Fitting an antibody to a DUF3168 domain

How does a binder cover a surface that changes its chemistry every few residues? Our target is a DUF3168 domain-containing protein, and the site combines helices bearing small alanines and serines with a loop and strands bearing charged and aromatic groups. An antibody Fv has to match both shape and polarity.

The target sequence is: MADLQSALFSRLTTALSGSIGTRAYWSKVPQGAAMPYLRMQTVSDPRPEHLGGYDESRITRVQVDVFSRSYAEARAISESIISAVAQPATVAGVKFGRTKAEGPRDLGEDVEGVGYVHRLSLDLLAEHSLA

The starting Fv is: VH: DVQLQESGPSLVKPSQTLSLTCSVTGDSITSGVWSWIRKFPGNRLEYMGFVGLSGYTYYNPSLKSRISITRDTSKNQYYLDLNSVTTEDTATYYCANDPRGYWGQGTLVTVSA VL: DIVLTQSPATLSVTPGNSVSLSCRASQSISDHLHWYQQKSHESPRLLIKYANELESGIPSRFSGSGSGTDFTLSINSVETEDFGMYFCQQDFGPNETFGGGTKLEIK

Computed backbone of the complex, before any changes:
Amino acid sequence: MADLQSALFSRLTTALSGSIGTRAYWSKVPQGAAMPYLRMQTVSDPRPEHLGGYDESRITRVQVDVFSRSYAEARAISESIISAVAQPATVAGVKFGRTKAEGPRDLGEDVEGVGYVHRLSLDLLAEHSLA
Amino acid sequence: DVQLQESGPSLVKPSQTLSLTCSVTGDSITSGVWSWIRKFPGNRLEYMGFVGLSGYTYYNPSLKSRISITRDTSKNQYYLDLNSVTTEDTATYYCANDPRGYWGQGTLVTVSA
Amino acid sequence: DIVLTQSPATLSVTPGNSVSLSCRASQSISDHLHWYQQKSHESPRLLIKYANELESGIPSRFSGSGSGTDFTLSINSVETEDFGMYFCQQDFGPNETFGGGTKLEIK
């Protein structure tokens, strides 16, 4: 069944497989996950006022955090995310419009048992509909 | 394992563009961060910049108006262009894959009339 | 720019003795300090990453310590192959910088 979460996972891991493999996680990250990885969270998902007809798309705001011990790696990955979502595409039964990106913001911190971890945070405004 | 090798001219005249190639084997340059670093006479090292995934580049602010780092993913190569060189750009130039500590052998470029 | 100041500039030591090399950052870089060795006509060789993590293949006589602004590379029982230049390098921010180096030479 097509949905935004599965389609965005597929889109990002396909674009970034050489750096993150399949390490893109919705909401909760496994303990001890290898870096670099992504964490994705739905921030807002407003429903359109009318259903059916021509205007069935909606815009979901998704926060995507890039985690890495290397600033350069985290920055390169964040810019790749922005590039990967910029143009419309159909992925896994979901039709994406042009996705706006806000950020990145540097929200890194020291993590007990690991050391300093860079977290570059993006908000993606993903316009999408069923294909 | 990853191997990097620099190539290009060893002598460049002042005001010209210094152009170098880094050839990479053992990994794809579409993954990771690929850098240029130079070592001046007197052992001072300077980070010049990188090209990363999707072609994103970062340049040392001291070089920003003169430097360009590009890549050709079909050849698995990335490049340094440094414009308007002077004798102060005489250095050994290294390509490197920063997070993993792999460096090329280095190539000495002399800027001289 | 984050300035890395290495001291001493030159360190003379008799093989078999132990030494410590200092690197001080102009602002906190947490543990994002790396140590390299460079011998004449060779590329830099990574010894220690993230202040205290020994790189694979590097002898255990090398160790690193410190966090924040003050960092130390220690060589326990220096061997003849250890003479050369040692650099610290930080990658905490986008503009990576190197220290000026310490020359380790035979006394």

Residues are numbered sequentially along each chain. All structures and outcomes here come from computation, and no affinity has been measured.

At the outset, the heavy chain lies on the target's helices, while the light chain meets target R69, Y71, D110, Y116 and H118. We compare each mutant with the baseline, the best design so far.

Light P94F is predicted to be severely damaging. This CDR-L3 proline rests against target Y71, and the mutant has no reliable pose. Phenylalanine may be too large here, or the loop may depend on proline's rigid backbone.

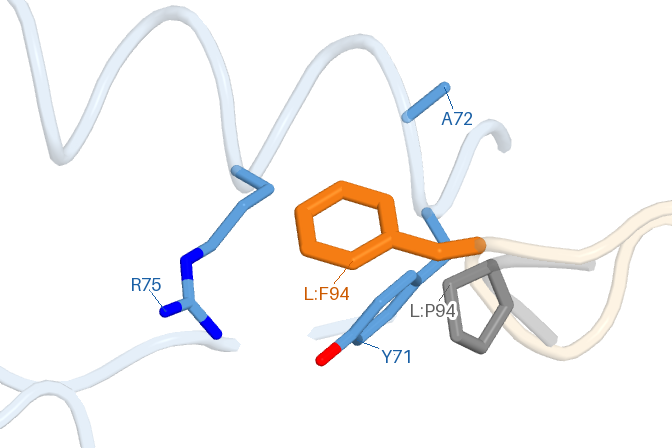
Light P94F near target Y71, A72 and R75, with the old side chain gray, the new one orange and target residues blue. Throughout, dashed lines are the polar contacts of just the one model drawn; the text follows the consensus of the predictions, so the two can differ.

Light H32W/Y50D/D91V is a much poorer predicted binder. Light H32 and Y50 both lie against target R69, with H32 also bonding to its backbone and touching target Y116; light D91 only grazes target Y71. No dependable pose emerges, and we cannot assign blame among three changes.

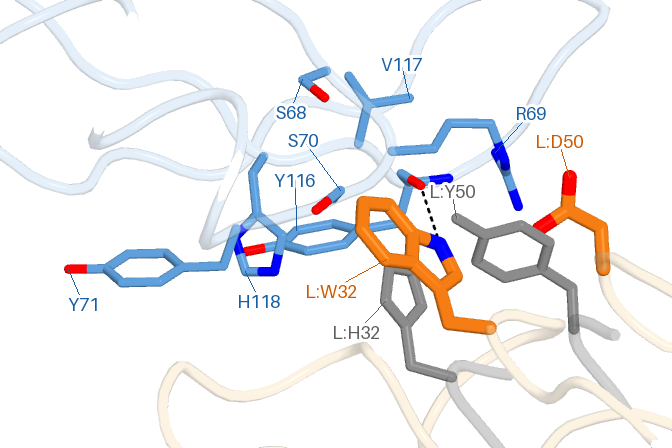
Light H32W/Y50D beside target R69, S70, Y116 and H118.

Light N52T is predicted to be tolerated, with no real gain or loss. Neither side chain keeps a contact with the target from this CDR-L2 position, so the baseline stays.

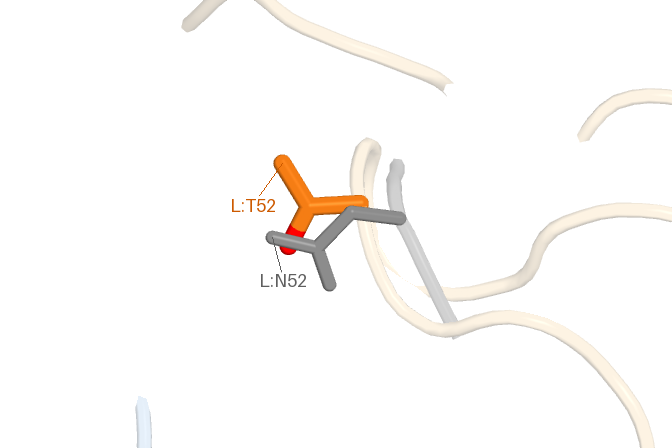
Light N52T, with no target residue close enough to draw.

Light Y50R is expected to hurt badly. The tyrosine lies against target R69, and with arginine the binding mode becomes uncertain. Removing an aromatic partner and bringing two positive charges together could both contribute.

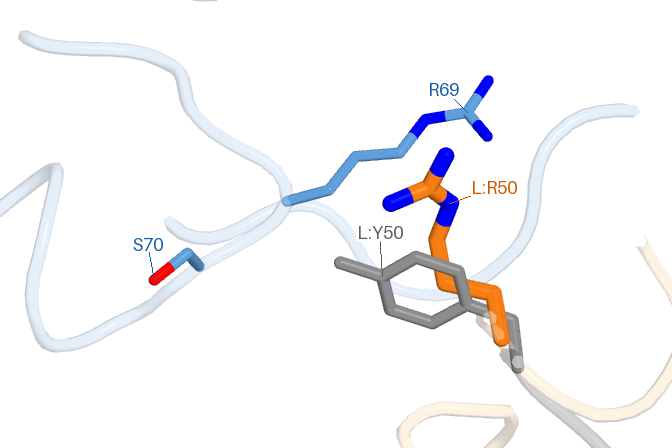
Light Y50R beside target R69 and S70.

Heavy V33F makes a far poorer predicted binder. This CDR-H1 valine touches target A72 and E73, whereas the mutant cannot be placed with confidence. Because alanine is so short, the helix probably sits too close to admit a ring.

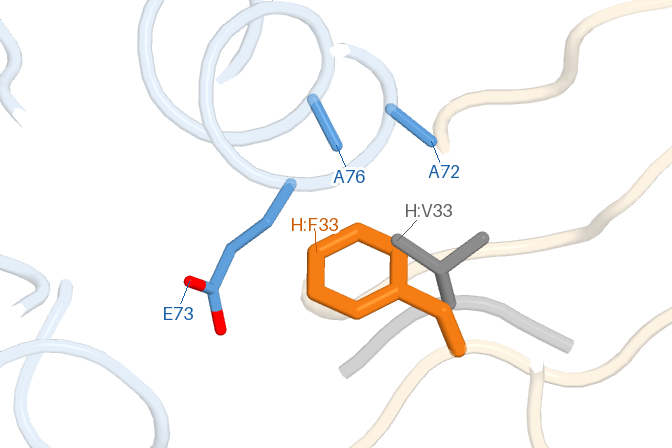
Heavy V33F facing target A72, E73 and A76.

For heavy S54Q, we see heavy predicted damage. The serine in CDR-H2 nestles against target S80 and hydrogen-bonds to it. Glutamine can form such bonds too, yet yields no trustworthy pose, suggesting that its extra length does not fit.

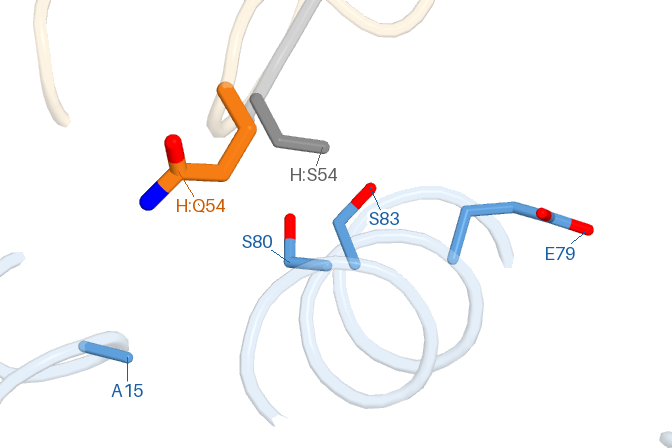
Heavy S54Q near target E79, S80 and S83.

Light S30I is expected neither to help nor to hurt. In CDR-L1, isoleucine gives up the serine's hydrogen bond to target D110 but keeps contact with target Y116. Perhaps hydrophobic packing offsets the loss. We keep the serine.

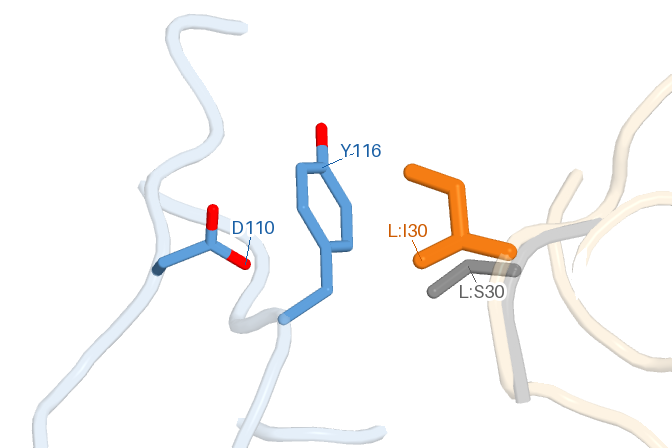
Light S30I beside target D110 and Y116.

Heavy V33D is predicted to be very damaging. Valine's contacts with target A72 and E73 give way to an unresolved pose. Aspartate is small, but it would put a negative charge beside a methyl group and a glutamate. Taken with phenylalanine, this suggests that both size and polarity matter.

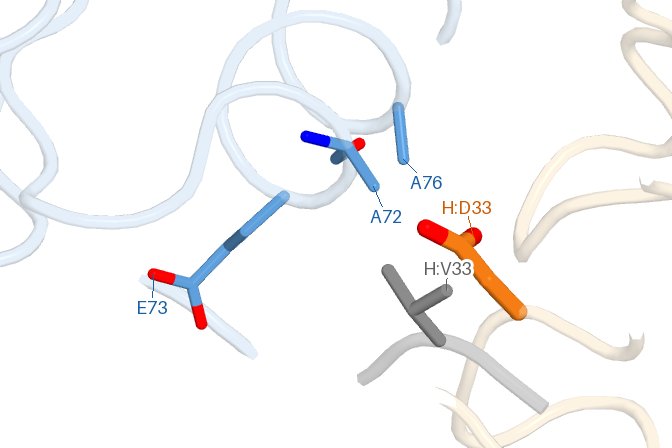
Heavy V33D facing target A72, E73 and A76.

Light F92P is a poorer predicted binder. The backbone hydrogen bond to target H118 survives, and light Y50 gains one to the backbone of target R69. However, this CDR-L3 position no longer covers target Y116, and losing that aromatic contact is the likely cost.

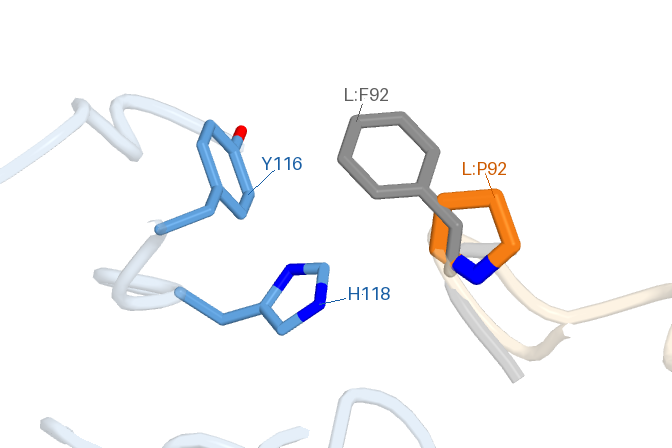
Light F92P beside target Y116 and H118.

Heavy F50M/S54W with light D31Q is expected to hurt greatly. The original residues supply, respectively, packing on target A72, a hydrogen bond to target S80 and a salt bridge to target R69. The mutant has no credible pose. Tryptophan may crowd the helix, but its effect is not isolated.

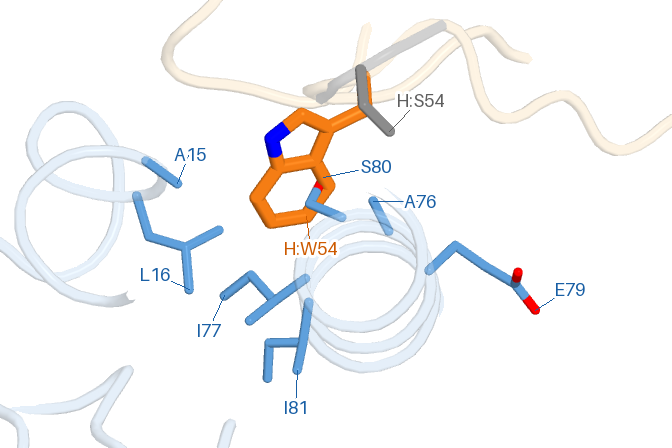
Heavy S54W, laid onto the earlier design's pose, near target A76, I77, E79 and S80.

With light Y50Q, we get a much poorer predicted binder. Glutamine replaces the ring against target R69, and the pose becomes unreliable. Since glutamine is neutral, repulsion cannot be the whole story at this position; the flat aromatic face itself seems to matter.

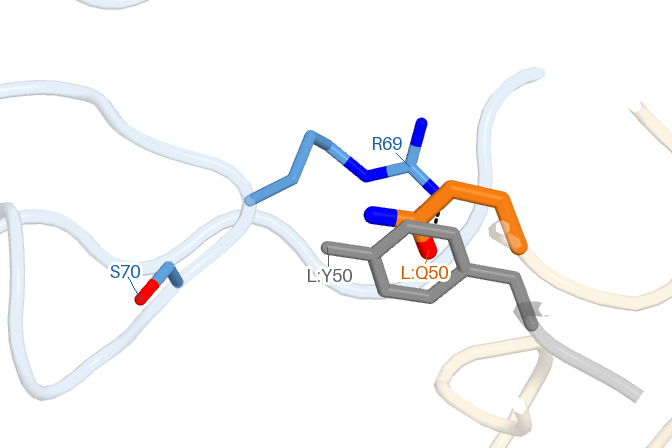
Light Y50Q beside target R69 and S70.

Heavy S54K is predicted to be strongly damaging. The short hydrogen-bonding partner of target S80 is replaced, and no convincing pose remains, despite the nearby negative charge of target E79. As with glutamine, length is a plausible culprit.

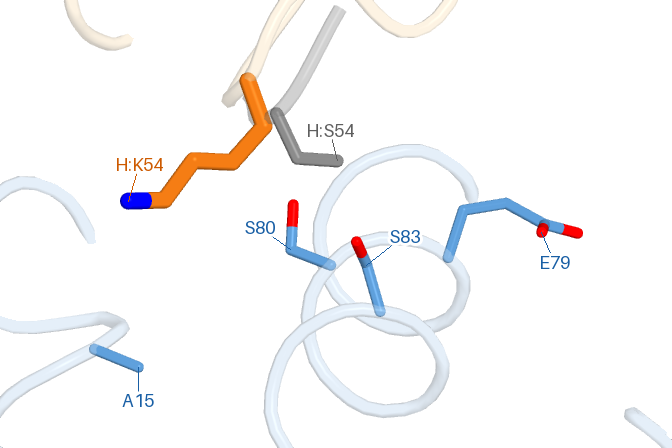
Heavy S54K near target E79, S80 and S83.

Light H32N is predicted to be advantageous, and becomes the baseline. Histidine touches target R69 and Y116 and bonds to the R69 backbone; asparagine trades all this for a hydrogen bond to target H118. A smaller polar group may sit more comfortably among these large side chains.

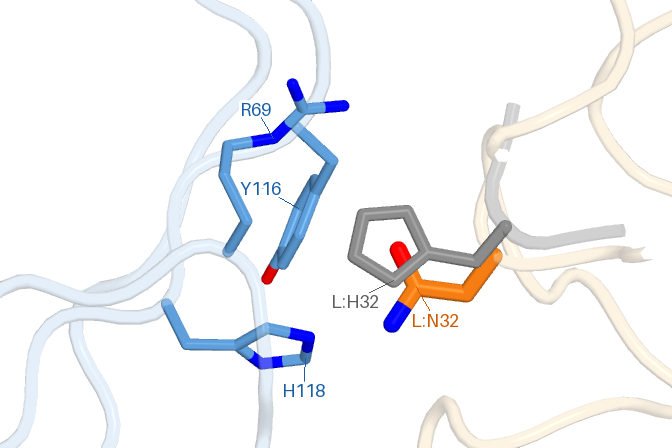
Light H32N among target R69, Y116 and H118.

Heavy G32K is expected to help, and we carry it forward. Glycine has no steady contact, and lysine merely brushes target G18. Elsewhere, heavy Y56 gains a hydrogen bond to target R75, while heavy V33 loses target E73 and heavy L53 loses target S19 and I77. The heavy chain may settle differently, but these contacts do not clearly explain the gain.

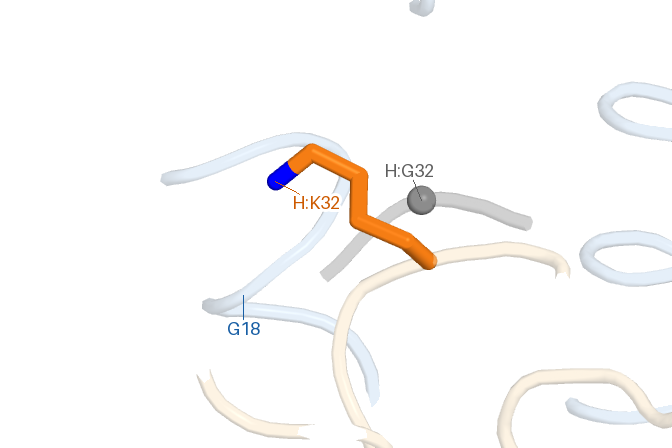
Heavy G32K near target G18.

Light S30R gives a better predicted binder and joins the baseline. The hydrogen bond to target D110 becomes a salt bridge, and contact with target Y116 remains. Heavy L53 regains target I77, though light Y50 loses a bond to the target R69 backbone. Isoleucine has shown room for a larger group on an earlier baseline; arginine probably benefits by adding a complementary charge.

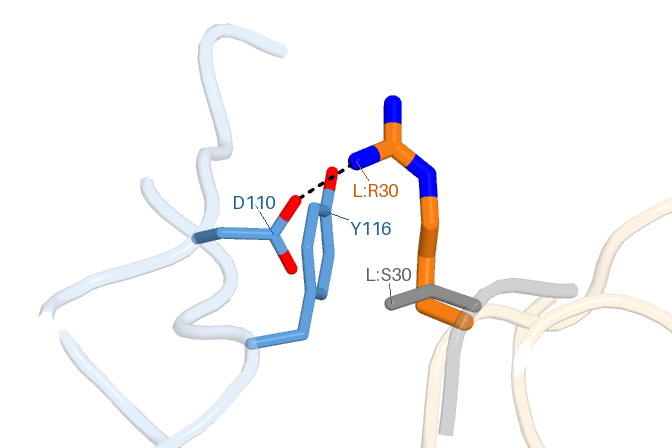
Light S30R beside target D110 and Y116.

Heavy P99T/R100K with light N52T is predicted to be advantageous, and we keep all three. None of these positions steadily touches the target, before or after. Heavy D98 gains a hydrogen bond to target S70, light Y50 recovers its bond to the target R69 backbone, and heavy S54 loses a backbone bond to target S80. Light N52T alone was neutral earlier, so a reshaped CDR-H3 is plausible, though no single change can take the credit.

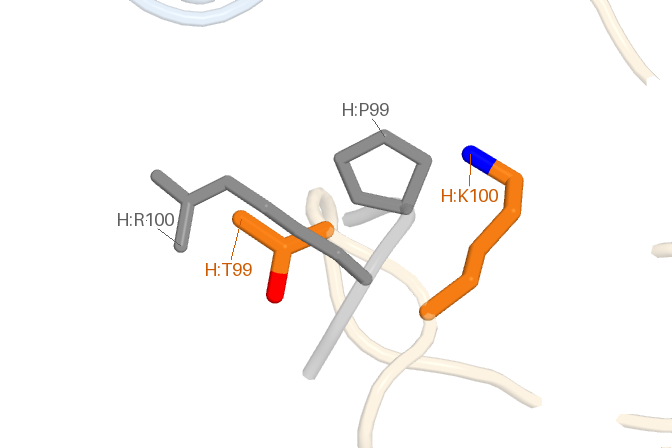
Heavy P99T/R100K, with no target residue close enough to draw.

Heavy S54A/Y56Q/D98P is expected to hurt, so the baseline stands. The changes remove hydrogen bonds to target S80, R75 and S70, respectively, along with the tyrosine's packing on R75. Light Y50 also loses its bond to the target R69 backbone. A new salt bridge from heavy K100 to target E73 apparently cannot compensate, and the individual costs remain unknown.

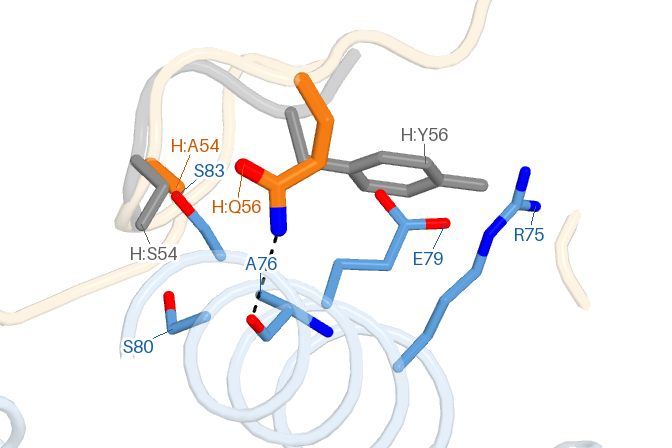
Heavy S54A/Y56Q along target R75, A76, E79 and S80.

Our best design therefore carries heavy G32K/P99T/R100K and light S30R/H32N/N52T. It is a far better predicted binder than the start, with a confidently modelled interface.

Its sequence is: VH: DVQLQESGPSLVKPSQTLSLTCSVTGDSITSKVWSWIRKFPGNRLEYMGFVGLSGYTYYNPSLKSRISITRDTSKNQYYLDLNSVTTEDTATYYCANDTKGYWGQGTLVTVSA VL: DIVLTQSPATLSVTPGNSVSLSCRASQSIRDNLHWYQQKSHESPRLLIKYATELESGIPSRFSGSGSGTDFTLSINSVETEDFGMYFCQQDFGPNETFGGGTKLEIK

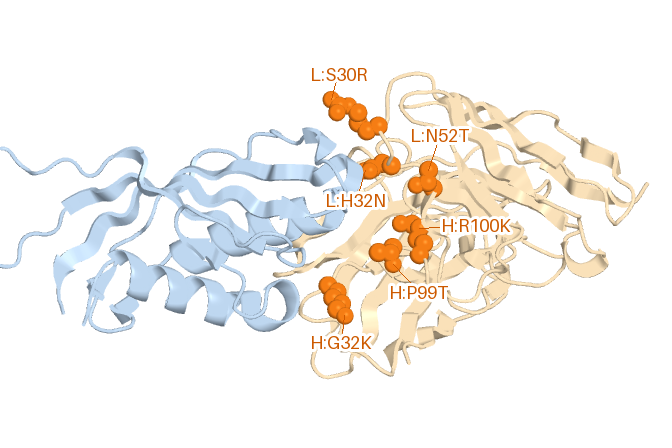
The final complex, with the target pale blue, the binder pale orange and side chains that differ from the start as orange spheres.

So what does this target want? Along its helices, the predictions favor a compact hydrophobic residue at heavy 33 against target A72, and a small serine at heavy 54 against target S80. Heavy F50 and L53 add nonpolar packing, while heavy Y56 and D98 bond to target R75 and S70, although none of these four is tested alone.

On the light chain, the predictions favor an aromatic Y50 against target R69, which also forms salt bridges with light D31 and E53. They favor arginine at light 30 for target D110, a small amide at light 32 for target H118, a ring at light 92 over target Y116, and proline at light 94 against target Y71.

They argue against bulk or negative charge at heavy 33, long side chains at heavy 54, phenylalanine at light 94, and giving up the aromatic rings at light 50 and 92.